Our target is a PaREP1/PaREP8 domain-containing protein from Thermoprotei: MVWKLVEEKPLDEADEANLRELAWATGWSVDDVVDDLRNGWGDPLGRVDRYREMFERYYREALELVDRDARQAAEKLWGAVTALVKLHASLKRVFFAWWDHGKLYNYVTHNVEEEHRELFYHLLMTGRELHRYFYEGDLDRDTFINFWNKAVKLLEEAKEVVYRLSAKAVQKE

Our starting binder is a nanobody, with both chains numbered sequentially: QVQLQESGGGLVQAGGSLRLSCAASGSTFSDYLVTWYRQAPGKQREWVATMLDDGTKIYASSVEGRFTLSRDNAKNTVYLQMNSLKPEDTAVYYCNLDKGRDDYWGQGTQVTVSS

Modelled complex:
């Protein structure tokens, strides 16, 4: 699949199924997944601006949707969480070609500073609950609001950590 | 189809211990993230502890040092050893298996810690 995207060759049915699986896992649009697979092979620092843009867009969309489409807002917030982790990885020069939920937690264990690991684990766990809600629709309004408020608080804290790292990387140029 | 069954809950006095079990049928734990959650009445479901697919164990700060994960692959069972229990640990405890699209839950087991 990846070499076909890089060389712009036709995708077969198995490739399209793999794209849908990645879009499901990330909370990203298929177009954003395709872009990452095509362009994610170079220096990880070359992806920083793209992952920041993705994070900010998904986060903004989530906040815009929360009052009128809670399930879509939950999925957009999950996409923001996963984009923020990819942004952190790019700033640390860690290469991500493939991923699933287990690889996100393993990434945090090995690459996030010890003082921030619990924050990122909670962010991933809470974001995963919102990801489940998008597909299952099984939370009542009060429970959703409580998960949502916790997720937003965690995401703002994690954003500060990552943006501080981003500011240092830009200044060192 | 994977089915999960939690057991080992019960009533215990503060300071006591319980061991929860999560047994799976229809699949193995070896490639899954195995998570314990808990939910007290009127509260949001709370993450407690996770065993990663490589065997790494992570804990919420509220339980670290008191709770310990372990697994027995031959019995296809994960355990949560809960020591130094406090009234705030009172909840229904749920086991979750997560890998990609696979997301399985048990029915839960009640833990009640009396003061």

The site is largely helical. The target offers W24, Y105, Y121 and M125 for packing, alongside acidic E21 and E129 and basic R128 and R132. Every structure and binding outcome here is a prediction from a modeled interface, with nothing measured.

## Mutant 1: L33V+D103Y

We begin with L33V+D103Y, which is expected to reduce affinity sharply. In CDR1, L33 rests against target H101, G102 and Y105, while CDR3's D103 forms salt bridges with target R128 and R132. Valine has less reach and tyrosine lacks the charge, which may explain why no reliable pose emerges.

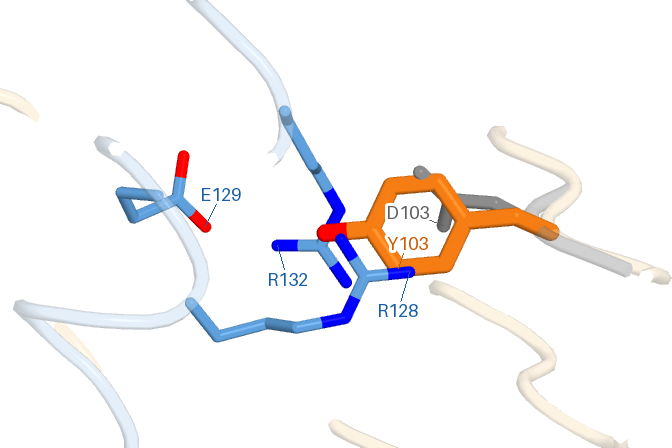
D103Y overlaid on the earlier pose, old side chain gray and new orange, with target R128, E129 and R132 in blue. Each close-up shows one of several predicted models, with close polar atoms joined by dashes; the text goes by what most predictions agree on, which may be fewer bonds.

## Mutant 2: T50L+L52H+T56Y

In CDR2, T50L+L52H+T56Y is also expected to reduce affinity greatly. Originally T50 meets target M125, L52 meets target Y105, and T56 grazes target T109. The mutant cannot be placed confidently, perhaps because histidine is too polar or tyrosine too bulky.

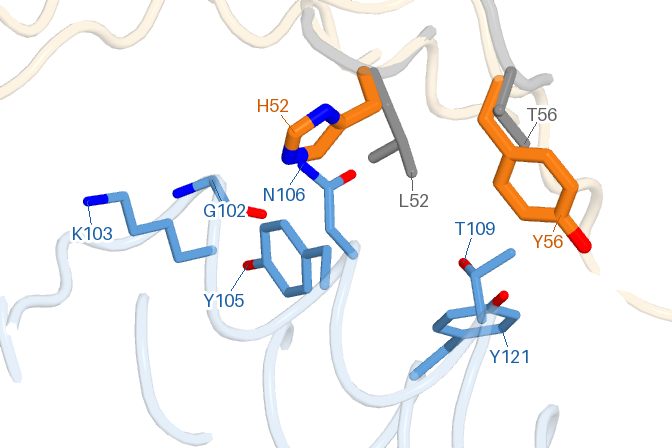
L52H and T56Y overlaid on the earlier pose, near target Y105 and T109.

## Mutant 3: L52N+T56F+R101N

We expect L52N+T56F+R101N to reduce affinity substantially. CDR3's R101 pairs with target E21 and lies against target W24, and short, neutral asparagine seems unsuited to either job. CDR2 also gives up its hydrophobic leucine, so the uncertain pose has several possible causes.

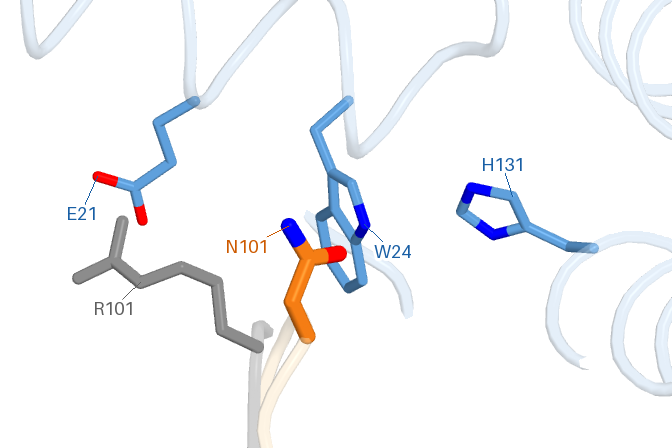
R101N overlaid on the earlier pose, near target E21 and W24.

## Mutant 4: T56S+I58V

T56S+I58V is expected to reduce affinity steeply. Each mutation removes just one carbon, beside target T109 and Y121 respectively. Looser packing is plausible, but with no dependable pose, the contacts do not explain so large an effect.

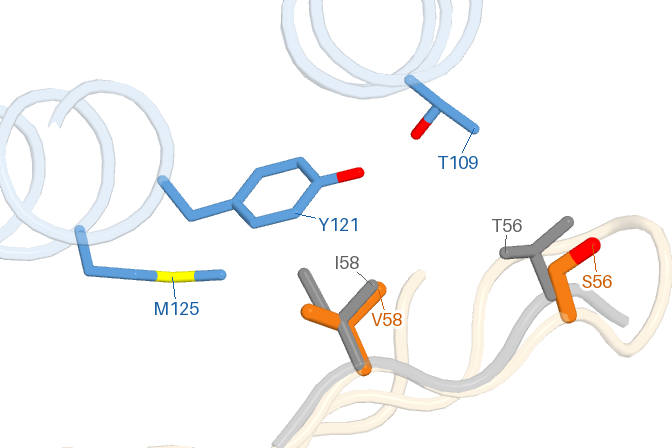
T56S and I58V overlaid on the earlier pose, near target T109 and Y121.

## Mutant 5: F29I+K99D+D103Y

Next comes F29I+K99D+D103Y, expected to reduce affinity markedly. Neither F29 nor K99 touches the target consistently. That makes the loss of D103's salt bridges a natural suspect, though the mutant finds no convincing placement in which to check.

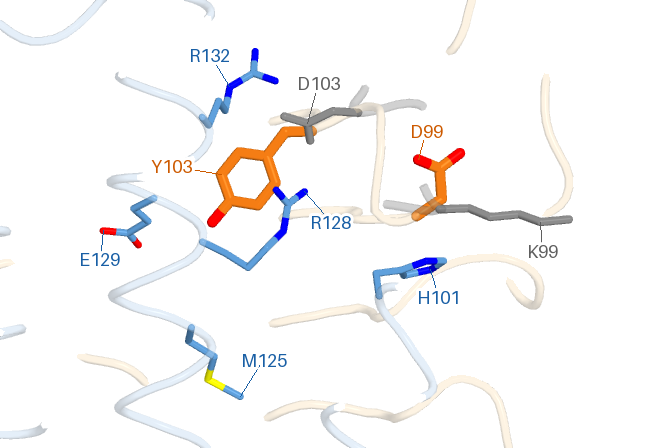
K99D and D103Y with target R128, E129 and R132.

## Mutant 6: F29I+K57L

F29I+K57L is expected to enhance affinity. CDR1 loses an aromatic ring and CDR2 a positive charge, yet neither position holds a steady target contact before or after. The contacts leave this gain unexplained. We carry both mutations forward as the working design.

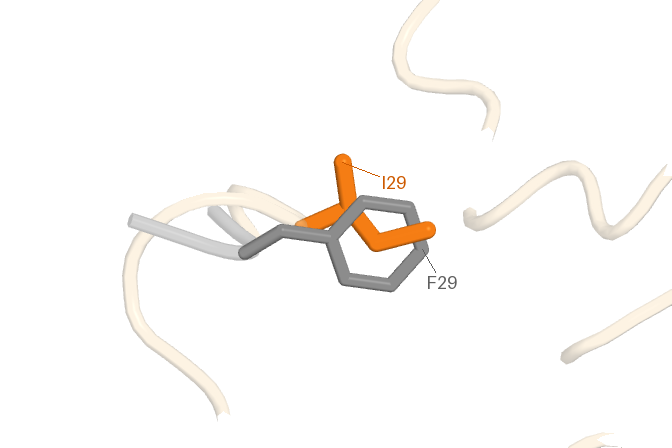
F29I, with no target residue close enough to draw.

## Mutant 7: L33Y+L52S+R101A

On that background, L33Y+L52S+R101A is expected to reduce affinity severely. Both leucines touching target Y105 are replaced, one by a larger ring and one by a small polar group. Alanine also cannot bridge to target E21. Any of these could account for the unresolved pose.

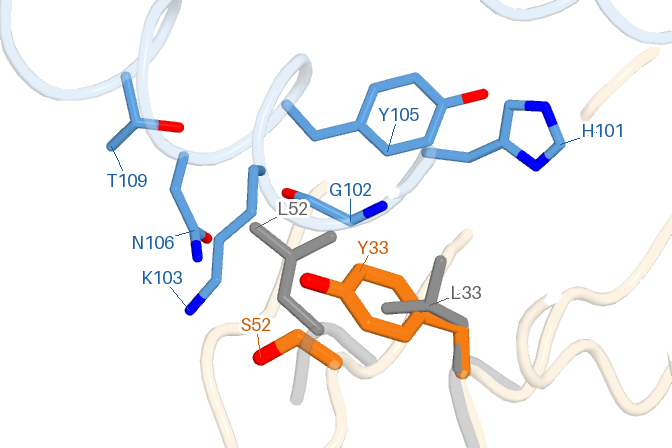
L33Y and L52S overlaid on the earlier pose, near target G102 and Y105.

## Mutant 8: K99D+D103Y

With K99D+D103Y, we expect greatly reduced affinity. K99 has no steady partner, while D103 bridges to target R128 and R132 but sits near the like charge of target E136. No trustworthy pose results, suggesting that the lost bridges outweigh any relief from repulsion, although K99D may contribute.

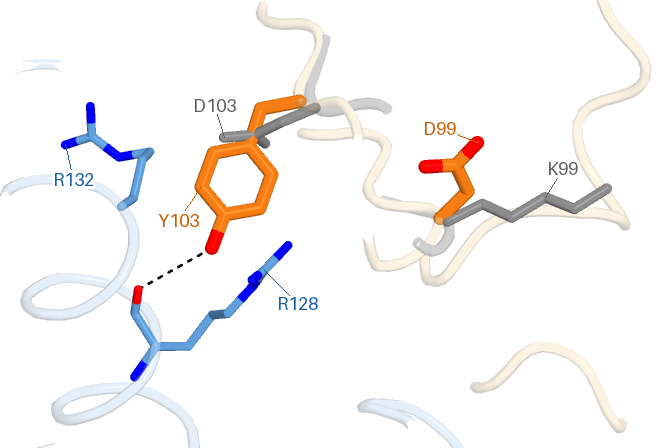
K99D and D103Y with target R128 and R132.

## Mutant 9: T50L+I58D+D98L

T50L+I58D+D98L is expected to enhance affinity greatly. In CDR3, D98's salt bridge to target R128 gives way to leucine packing against target H101, G102, Y105 and R128. Position 50 switches from target M125 to Y121, and D58 keeps contact with that tyrosine while adding a hydrogen bond.

Notice that the pose shifts: framework R45 loses its salt bridge to target E129 and joins binder Y37 against target M125. Broader nonpolar packing plausibly repays the lost charge pairs, but we cannot credit any one mutation. All three enter the working design.

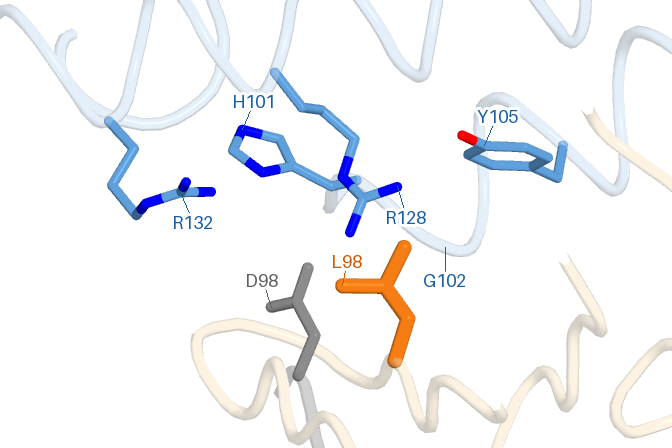
D98L with target H101, G102, Y105 and R128.

## Mutant 10: L52Y+D54N

L52Y+D54N is expected to reduce affinity sharply. By now L52 nestles among target Y105, N106, T109 and H110, and D54 hydrogen-bonds to that histidine. Tyrosine may crowd the space and asparagine may weaken the bond, but the mutant's pose is too uncertain to say.

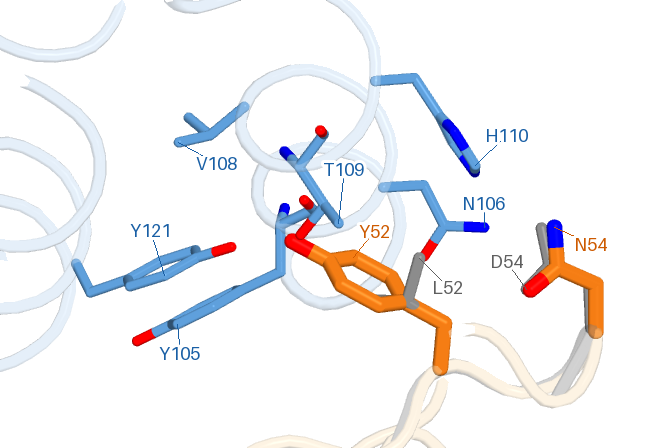
L52Y and D54N overlaid on the earlier pose, near target Y105 and H110.

## Mutant 11: L33Y+D54N

For L33Y+D54N, the expectation is much reduced affinity. The nanobody adopts a different pose: position 33 leaves target Y105 for E56 and Y163, and position 54 trades its bond with target H110 for glancing contact with E156 and E160. Relocation suggests that the original fit is disrupted.

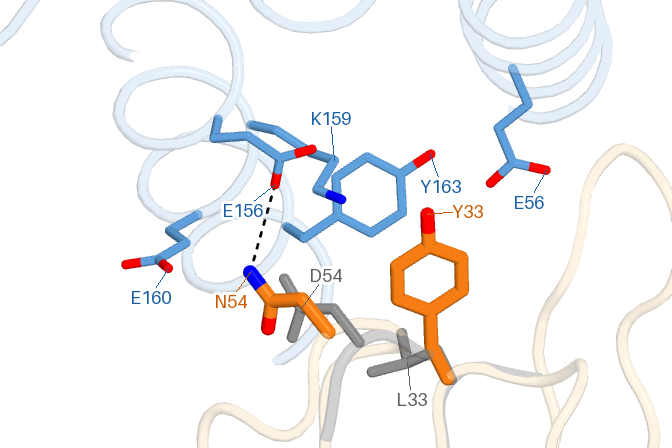
L33Y and D54N near target E56, E160 and Y163, with the old binder overlaid on the new pose.

## Mutant 12: D53I+D54L+G100Q

We expect D53I+D54L+G100Q to reduce affinity drastically. D53 and D54 hydrogen-bond to target N106 and H110, which hydrocarbon side chains cannot do. G100 bonds through its backbone to target D100, an arrangement that may need glycine's flexibility. No clear pose survives.

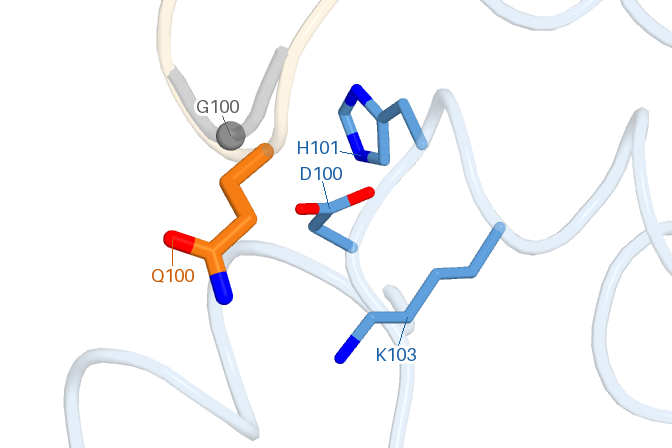
G100Q overlaid on the earlier pose, near target D100, H101 and K103.

## Mutant 13: T56A+D58L+L98Q

T56A+D58L+L98Q is expected to reduce affinity by a wide margin. As the pose shifts, A56 loses target H110, and L58 touches target Y105 and Y121 without aspartate's hydrogen bond. Q98 gains hydrogen bonds to target H101 and R128 but packs only against the arginine. Apparently the new bonds do not repay the losses, which include framework contacts with target M125 and K150.

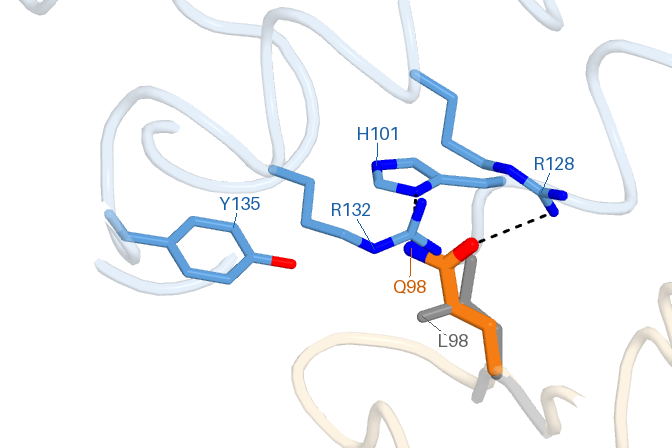
L98Q near target H101 and R128, with the old binder overlaid on the new pose.

## Mutant 14: L33F+L50T

L33F+L50T, which restores the original threonine, is expected to reduce affinity strongly. Position 33 moves from target Y105 to G102, K103 and N106, while T50 loses target Y121 and merely brushes Y105. Binder D53 also loses its bond to target N106. Leucine may fit both places better, though we cannot separate their effects.

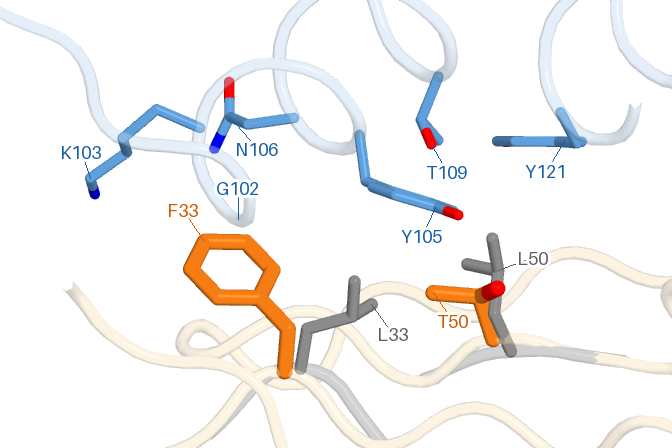
L33F and L50T with target Y105, N106 and Y121.

## Mutant 15: D54T+G100S+R101P

From D54T+G100S+R101P we expect heavily reduced affinity. The nanobody sits differently, with T54 bonding to target E160, S100 meeting target R52, E53 and E56, and P101 lacking a steady partner. Losing both charges and stiffening CDR3 may undo the hold on target H110, D100, E21 and W24.

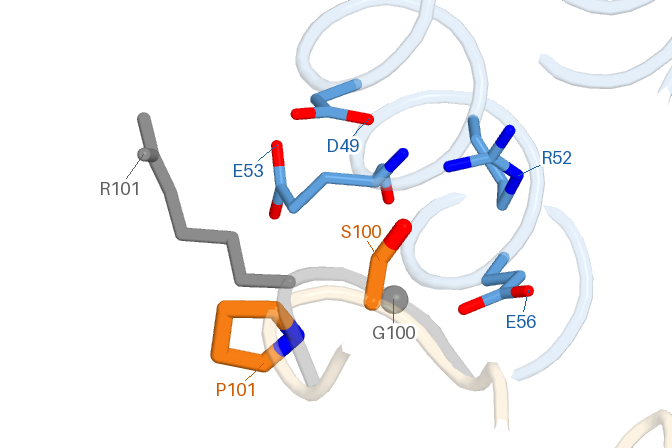
G100S and R101P with target R52, E53 and E56, the old binder overlaid on the new pose.

## What the predictions favor

Our best design carries F29I+T50L+K57L+I58D+D98L, which together are expected to enhance affinity greatly over the start. Its interface is modeled confidently, and here is its sequence: QVQLQESGGGLVQAGGSLRLSCAASGSTISDYLVTWYRQAPGKQREWVALMLDDGTLDYASSVEGRFTLSRDNAKNTVYLQMNSLKPEDTAVYYCNLLKGRDDYWGQGTQVTVSS

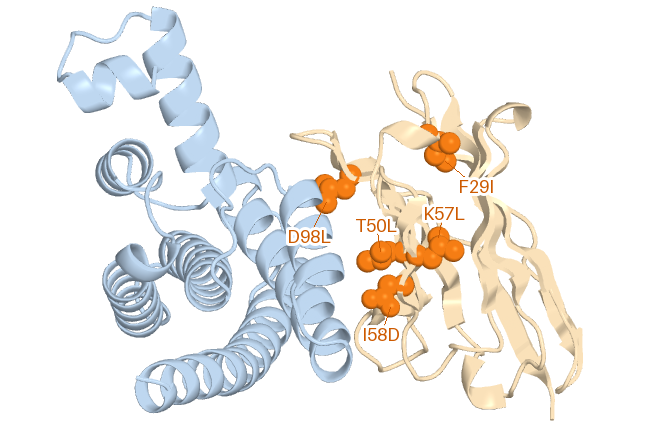
The final complex, target pale blue and binder pale orange, with mutated side chains as orange spheres.

So what does this target want? The predictions favor leucines at binder positions 33, 50, 52 and 98, covering the surface around target Y105 and Y121. Framework Y37, R45 and W47 extend that coverage to target M125 and H122.

Around this core, they favor matched polar partners: binder D53, D54 and D58 for target N106, H110 and Y121, binder G100 for target D100, and binder R101 and D103 for target E21 and R128.

Because the mutations come in groups, single-position lessons remain tentative. Still, the predictions argue against aromatic bulk at binder positions 33 and 52, polar replacements for the core leucines, and removing the charges at 54, 101 and 103.